# Fitting a minibinder to MGME1

The target is human MGME1 (UniProt Q9BQP7).

Target sequence: VPQNWFPIFNPERSDKPNASDPSVPLKIPLQRNVIPSVTRVLQQTMTKQQVFLLERWKQRMILELGEDGFKEYTSNVFLQGKRFHEALESILSPQETLKERDENLLKSGYIESVQHILKDVSGVRALESAVQHETLNYIGLLDCVAEYQGKLCVIDWKTSEKPKPFIQSTFDNPLQVVAYMGAMNHDTNYSFQVQCGLIVVAYKDGSPAHPHFMDAELCSQYWTKWLLRLEEYTEKKKNQ

Starting binder sequence: SKTEVIVYIWFEGDSPEELFKAIRRLVEKAEELAKKLGATVTVVWLLEGDEVFIFIEVKGVPEEVRKELAKRLAEEAKKLAEELGLKVEIEVYTKS

The predicted pose of the binder on its target:
Amino acid sequence: VPQNWFPIFNPERSDKPNASDPSVPLKIPLQRNVIPSVTRVLQQTMTKQQVFLLERWKQRMILELGEDGFKEYTSNVFLQGKRFHEALESILSPQETLKERDENLLKSGYIESVQHILKDVSGVRALESAVQHETLNYIGLLDCVAEYQGKLCVIDWKTSEKPKPFIQSTFDNPLQVVAYMGAMNHDTNYSFQVQCGLIVVAYKDGSPAHPHFMDAELCSQYWTKWLLRLEEYTEKKKNQ
Amino acid sequence: SKTEVIVYIWFEGDSPEELFKAIRRLVEKAEELAKKLGATVTVVWLLEGDEVFIFIEVKGVPEEVRKELAKRLAEEAKKLAEELGLKVEIEVYTKS
């Protein structure tokens, strides 16, 4: 049980944006400072078991590809993920048209993979937008806030390459989503809150992406786990 | 004094739907067995492409019960892989 428990939801906020909301999704700029990011907290609080699993996976990949092949593979996976997020931001922005975009960003299996999900996404309220939890002192950059099948969600997009995908931080995908959610719900740059999450796993070959919906109860459960990770991070920094 | 029985399960397949079914059914089985045997389980999973990594830590009961739960989870994982057409690797890690 975390010593410094804090609620993920803000009862003083509406879970619906105001009717007078701007037609352009929010994009709060990320400002780097001394407070930690969500991803840094998660990376620096990995359990020994998580490190063991990741190391085992790395060794299997190195056996298959060689060390140089593994380095190239992971670099390409990272680049593909960045390009995917850029393409999604472009597609979901109401001010941009496809004519104004780099068409090569839009031609990927990952974008094909999410098409059926995007048909259920509407009411985009934020894209690639910074969040800060001023009380708990952490920051993040959320991918998207939009309605999915009628429910307002923090949406996190993930790439997965067939046949041999791996990303070290994806063990903690639900924690990342709820950390962004909790920060947003208490961030003065936002006037509304979100109680649901969605993790969308897109595939390189264009196979239909898999959505993982997180209702408010599941988000609350993962929020407690996030608070423990944040507490562990804070304690480690005290002992440095 | 800490619980150190861990089940690592790796599934591989070319159907994301079957991989998610495997995750869901294994988590449900883990929770069912934990409730029946009075244990606590923590499940962490990662889905990347055609691979799923699942880590299950078993706590809160004597070592023999933790090993029995781990054995049943390994058996369930093999059953799911066969049923869903997935490749599987399983490792039970025990630390005293």

All structures and outcomes here are computed predictions, plausible but not confirmed by measurement.

## Round 1: V44→I and L46→F

What happens when V44→I and L46→F enlarge two hydrophobic side chains on the binder's second strand?

The variant fares as poorly in the prediction as the start, which remains the running best. Neither design has a reliable placement on the target, so there are no contacts to compare.

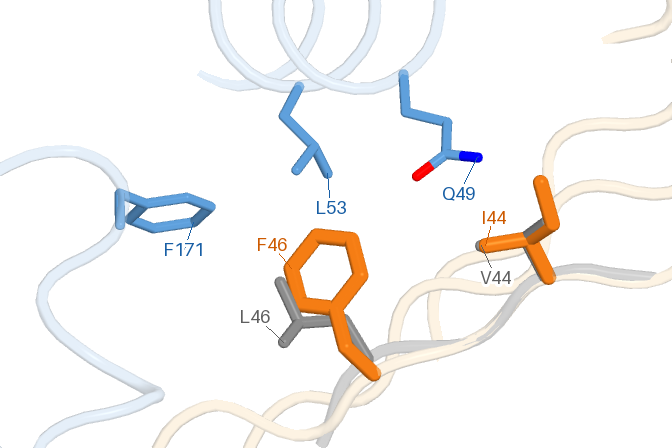
V44→I and L46→F near target Q49, L53 and F171, with the old binder overlaid on the new pose; old side chains are gray, new ones orange and target residues blue. Throughout, dashed lines are the polar contacts of just the one model drawn; only those that persist from model to model count as bonds in the text.

## Round 2: I6→E and V44→Y

How does the binder respond to I6→E on its first strand together with V44→Y?

It is an equally poor predicted binder, and both substitutions are dropped. With an added acid and an aromatic ring, it still finds no convincing site.

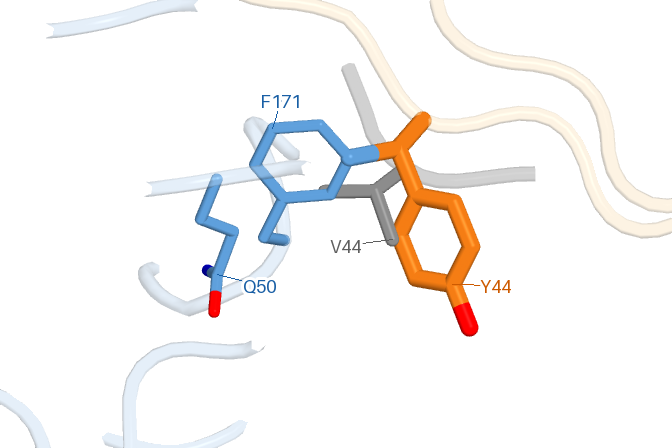
V44→Y with target Q50 and F171.

## Round 3: T42→K and L46→W

What do T42→K and L46→W, a positive charge and a large ring, do for the second strand?

The calculation rates the pair no higher than the start, which stays. The binder's position remains too uncertain to assign either residue a partner.

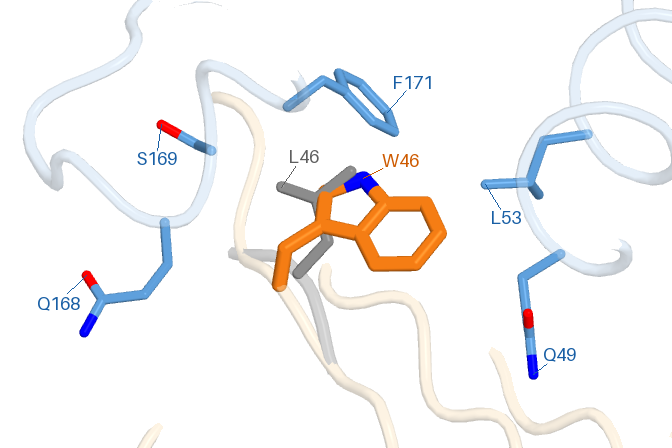
L46→W near target Q49, L53, Q168, S169 and F171, with the old binder overlaid on the new pose.

## Round 4: E48→V

Does it matter if E48→V removes a negative charge from the same strand?

The prediction is just as poor, and E48 is retained. Trading the acid for a small hydrophobic group leaves the docking unresolved.

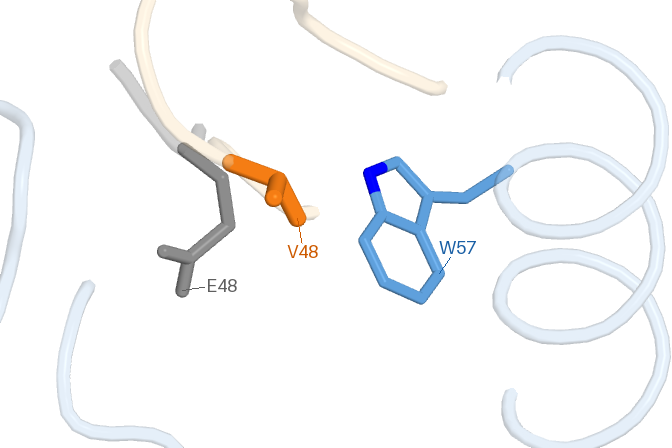
E48→V near target W57, with the old binder overlaid on the new pose.

## Round 5: I6→E

What does I6→E do alone?

It gives a far better predicted binder and becomes the running best. Where the I6 design has no settled position, this one docks with E6 forming a salt bridge to target K236. Isoleucine cannot pair with a lysine's positive charge, so the carboxylate plausibly helps fix the binder's orientation. Round 2 differs only by V44→Y, which therefore cancels the benefit in that sequence.

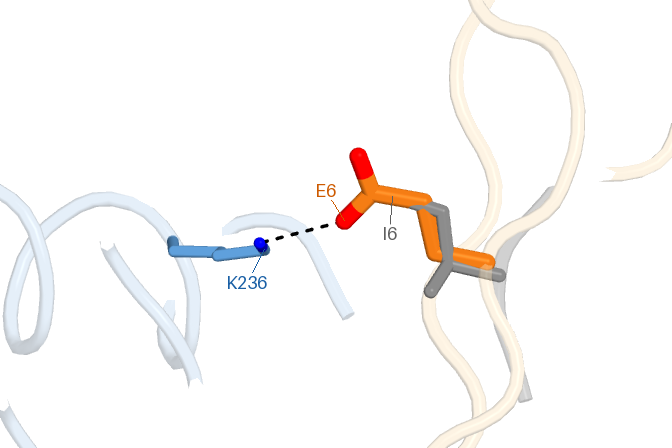
I6→E with target K236, with the old binder overlaid on the new pose.

## Round 6: R24→K, T42→K and V44→Y

How does R24→K in the first helix combine with T42→K and V44→Y?

The combination comes out behind in the prediction and is set aside. Binder R24 forms a salt bridge with target E67, whereas K24 has no lasting partner. K42 loses T42's faint contact with target V51 and E55. Y44 still lies against those residues but gives up valine's contact with target L54.

Elsewhere, binder D14 pairs with target K82 and binder L46 reaches target M46, but the binder's F53 and F55 leave M46, and F55 also leaves target V51. Given round 2, the bulky tyrosine is a reasonable suspect, though it is not isolated here.

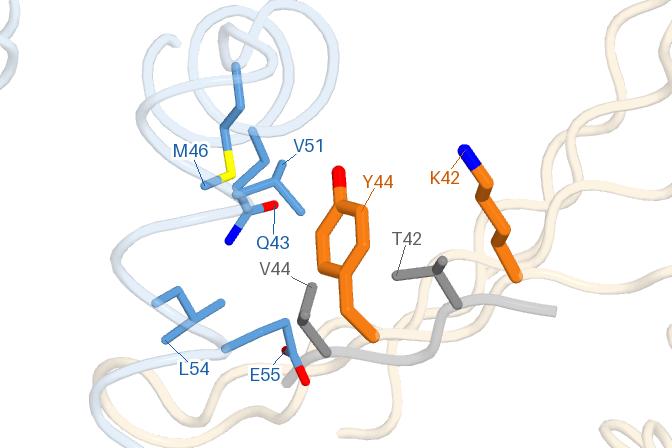
V44→Y and T42→K with target Q43, M46, V51, L54 and E55.

## Round 7: R24→D, E48→L, G49→L and F53→Y

What follows from reversing a charge with R24→D while adding E48→L, G49→L and F53→Y?

Predicted affinity is lower, so the running best stands. D24 pairs with target K71 in place of E67. L48 grazes target Q43 and F78, where E48 has no stable contact. In the loop, L49 rests on target G81 and K82, whereas glycine only skims F78 and K82. On the third strand, Y53 keeps the contacts with target Q43 and M46 and adds a hydrogen bond to the Q43 backbone.

Further polar contacts appear, but binder V44 loses target L54, and binder F55 loses target M46 and V51. That lost packing, or the loss of a flexible loop glycine, may outweigh the gains.

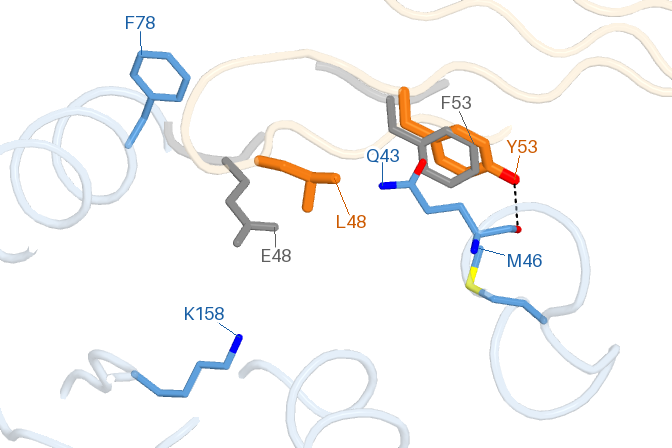
F53→Y and E48→L with target Q43, M46, F78 and K158.

## Round 8: W10→H, F20→Y, L46→M, E48→F and D50→N

Where does the design stand after W10→H, F20→Y, L46→M, E48→F and D50→N?

It is strongly disfavored by the calculation and is discarded, having lost any dependable placement. In the running best, W10 lies against target R40 and Q44 and hydrogen-bonds to Q43. Binder F20 covers target K71, binder L46 meets target L54, and binder D50 brushes target F78 and K82, while E48 has no regular partner. Shrinking tryptophan's broad ring could be costly, but the five effects cannot be separated.

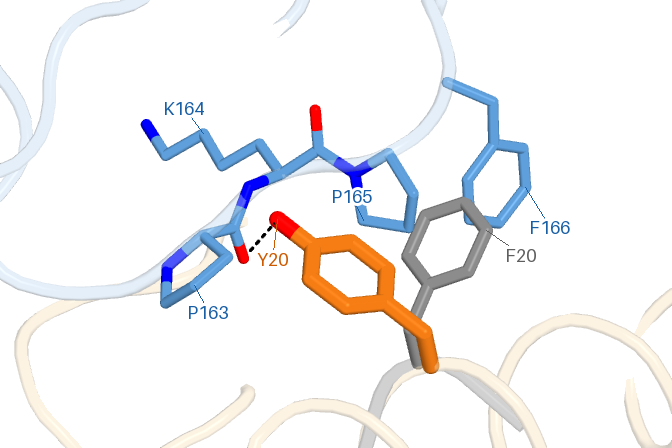
F20→Y near target P163, K164, P165 and F166, with the old binder overlaid on the new pose.

## Round 9: R24→E, E28→K, T42→K, L46→W and L47→I

What comes of R24→E and E28→K in the helix, with T42→K, L46→W and L47→I on the second strand?

This design comes out slightly ahead in the prediction, and all five substitutions carry forward. E24 exchanges the salt bridge to target E67 for one to K71. W46 extends leucine's contact with target L54 to M46, and I47 touches target T74 as well as F78. Position 28 has no stable contact either way, and K42 only skims target V51.

Binder D14 gains target K82 and binder F20 gains target T74, while binder F55 loses its contacts. Broader hydrophobic coverage may help, but no single substitution earns the credit. The K71 and K82 bridges also occur in the disfavored design of round 7.

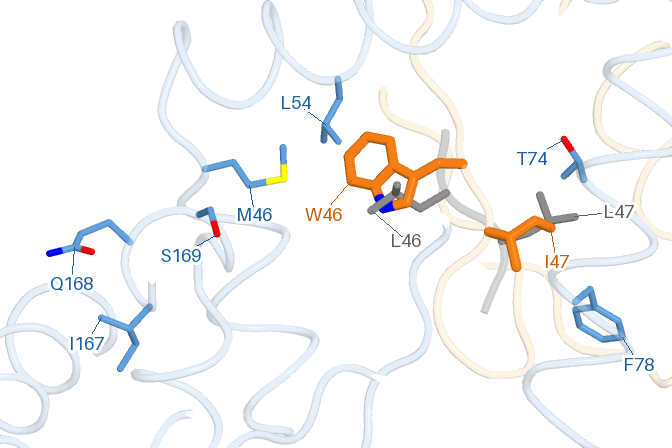
L46→W and L47→I with target M46, L54, T74, F78, I167, Q168 and S169.

## Round 10: F55→Y

What is the effect of adding a hydroxyl to the third strand through F55→Y?

Predicted affinity is about the same, and F55 stays. Neither ring holds a steady contact with the target, which probably explains the indifference. Shifts elsewhere seem to cancel: binder Y8 gains target K236, for example, while binder I47 loses target F78.

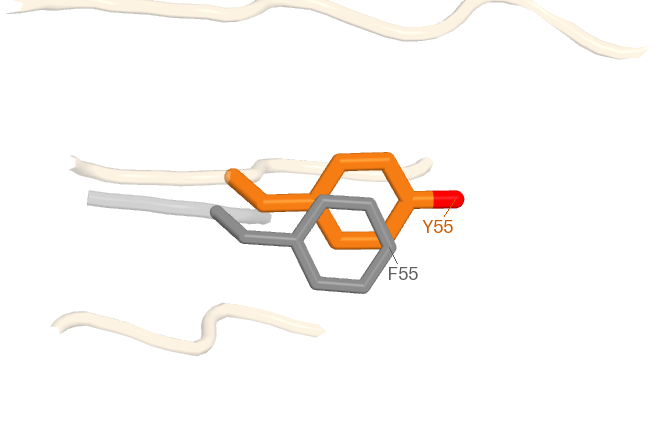
F55→Y, with no target residue close enough to draw.

## Round 11: E48→S and E51→W

How does the binder fare when E48→S and E51→W replace two of its acids?

It becomes a far poorer predicted binder, so both glutamates remain. In the running best, E48 now hydrogen-bonds to target Q43, and E51 forms a salt bridge with target R40. The variant cannot be placed reliably. Serine may be too short to reach Q43, and tryptophan cannot balance arginine's charge; either or both could be responsible.

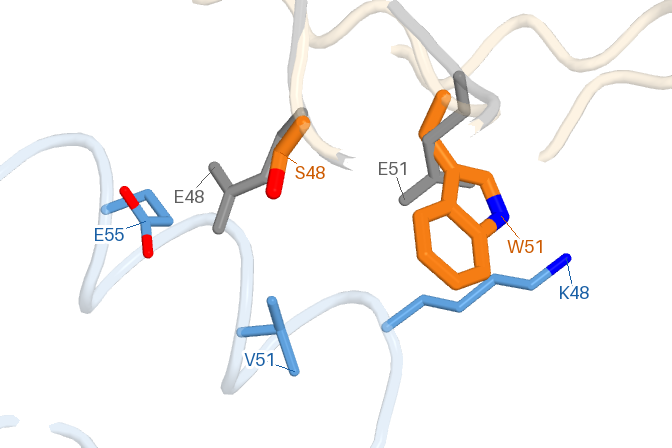
E48→S and E51→W near target K48, V51 and E55, with the old binder overlaid on the new pose.

## Round 12: V44→I

Does the extra carbon of V44→I make a difference?

The calculation puts the two designs roughly level, and V44 is kept. Valine rests against target V51 and E55, isoleucine against E55 alone. New packing of binder Y8 and D50 against target K236 and K82, respectively, may offset that loss.

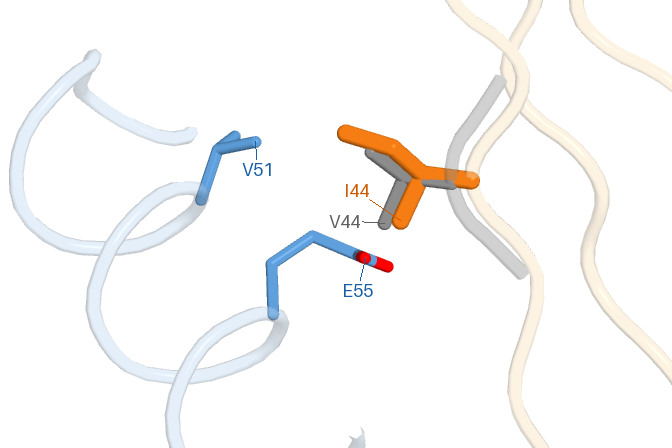
V44→I with target V51 and E55.

## Round 13: W46→F and I47→L

What happens when W46→F shrinks a ring and I47→L restores the original leucine?

The pair is favored by the calculation and becomes the running best. F46 keeps target L54 but releases M46, while L47 contacts target T74 and F78 just as isoleucine does. Binder Y93 also stops packing against target Q44. These contacts do not explain the improvement, though the new side chains might fit with less strain.

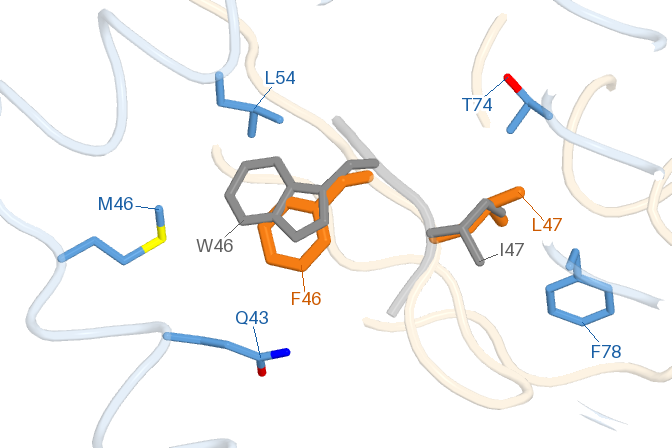
W46→F and I47→L with target Q43, M46, L54, T74 and F78.

## Round 14: Y93→M

What does Y93→M change on the fourth strand?

Predicted affinity hardly moves, and Y93 stays. Tyrosine hydrogen-bonds to target Q44 and lies along K236, K237 and Q240, of which methionine keeps only Q240. Binder E6 and Y8 lose their polar links to target K236, and binder V44 loses target L54. New hydrogen bonds from binder S1 and E48 to target N239 and Q168 may compensate. The E6 salt bridge thus appears dispensable in this variant.

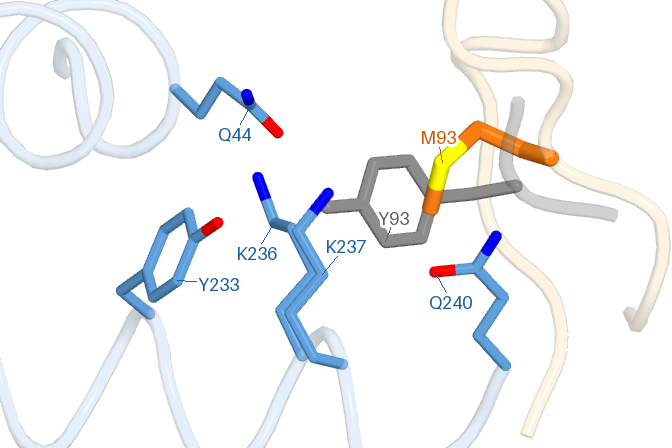
Y93→M with target Q44, Y233, K236, K237 and Q240.

## What the target wants

The overall best is the round 13 design, a far better predicted binder than the start, with a confidently modelled interface. It carries I6→E, R24→E, E28→K, T42→K and L46→F.

Final sequence: SKTEVEVYIWFEGDSPEELFKAIERLVKKAEELAKKLGATVKVVWFLEGDEVFIFIEVKGVPEEVRKELAKRLAEEAKKLAEELGLKVEIEVYTKS

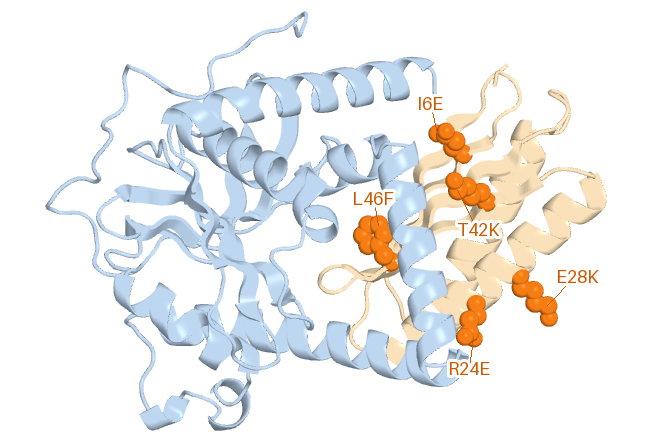
The final complex, with the target pale blue, the binder pale orange and side chains that differ from the start as orange spheres.

The predictions favor binder acids facing the target's basic residues: E6 with K236, D14 with K82, E24 with K71, E51 and E89 with R40, and E91 with K237. Only E6 has its benefit shown in isolation.

They also favor hydrophobic side chains along the target's helices. Binder V44 and F46 cover target L54, and binder W45 meets target K58 and F70. The binder's P16, L19, F20 and L47 line the target stretch from K71 to L79. Binder aromatics Y8, W10, F53 and Y93 lie around target Q43, Q44 and K236, with all but F53 adding hydrogen bonds.

The calculations argue against tyrosine at binder position 44 and, with less certain attribution, against combinations that replace W10 and F20 or E48 and E51. Additional contacts alone do not guarantee higher predicted affinity.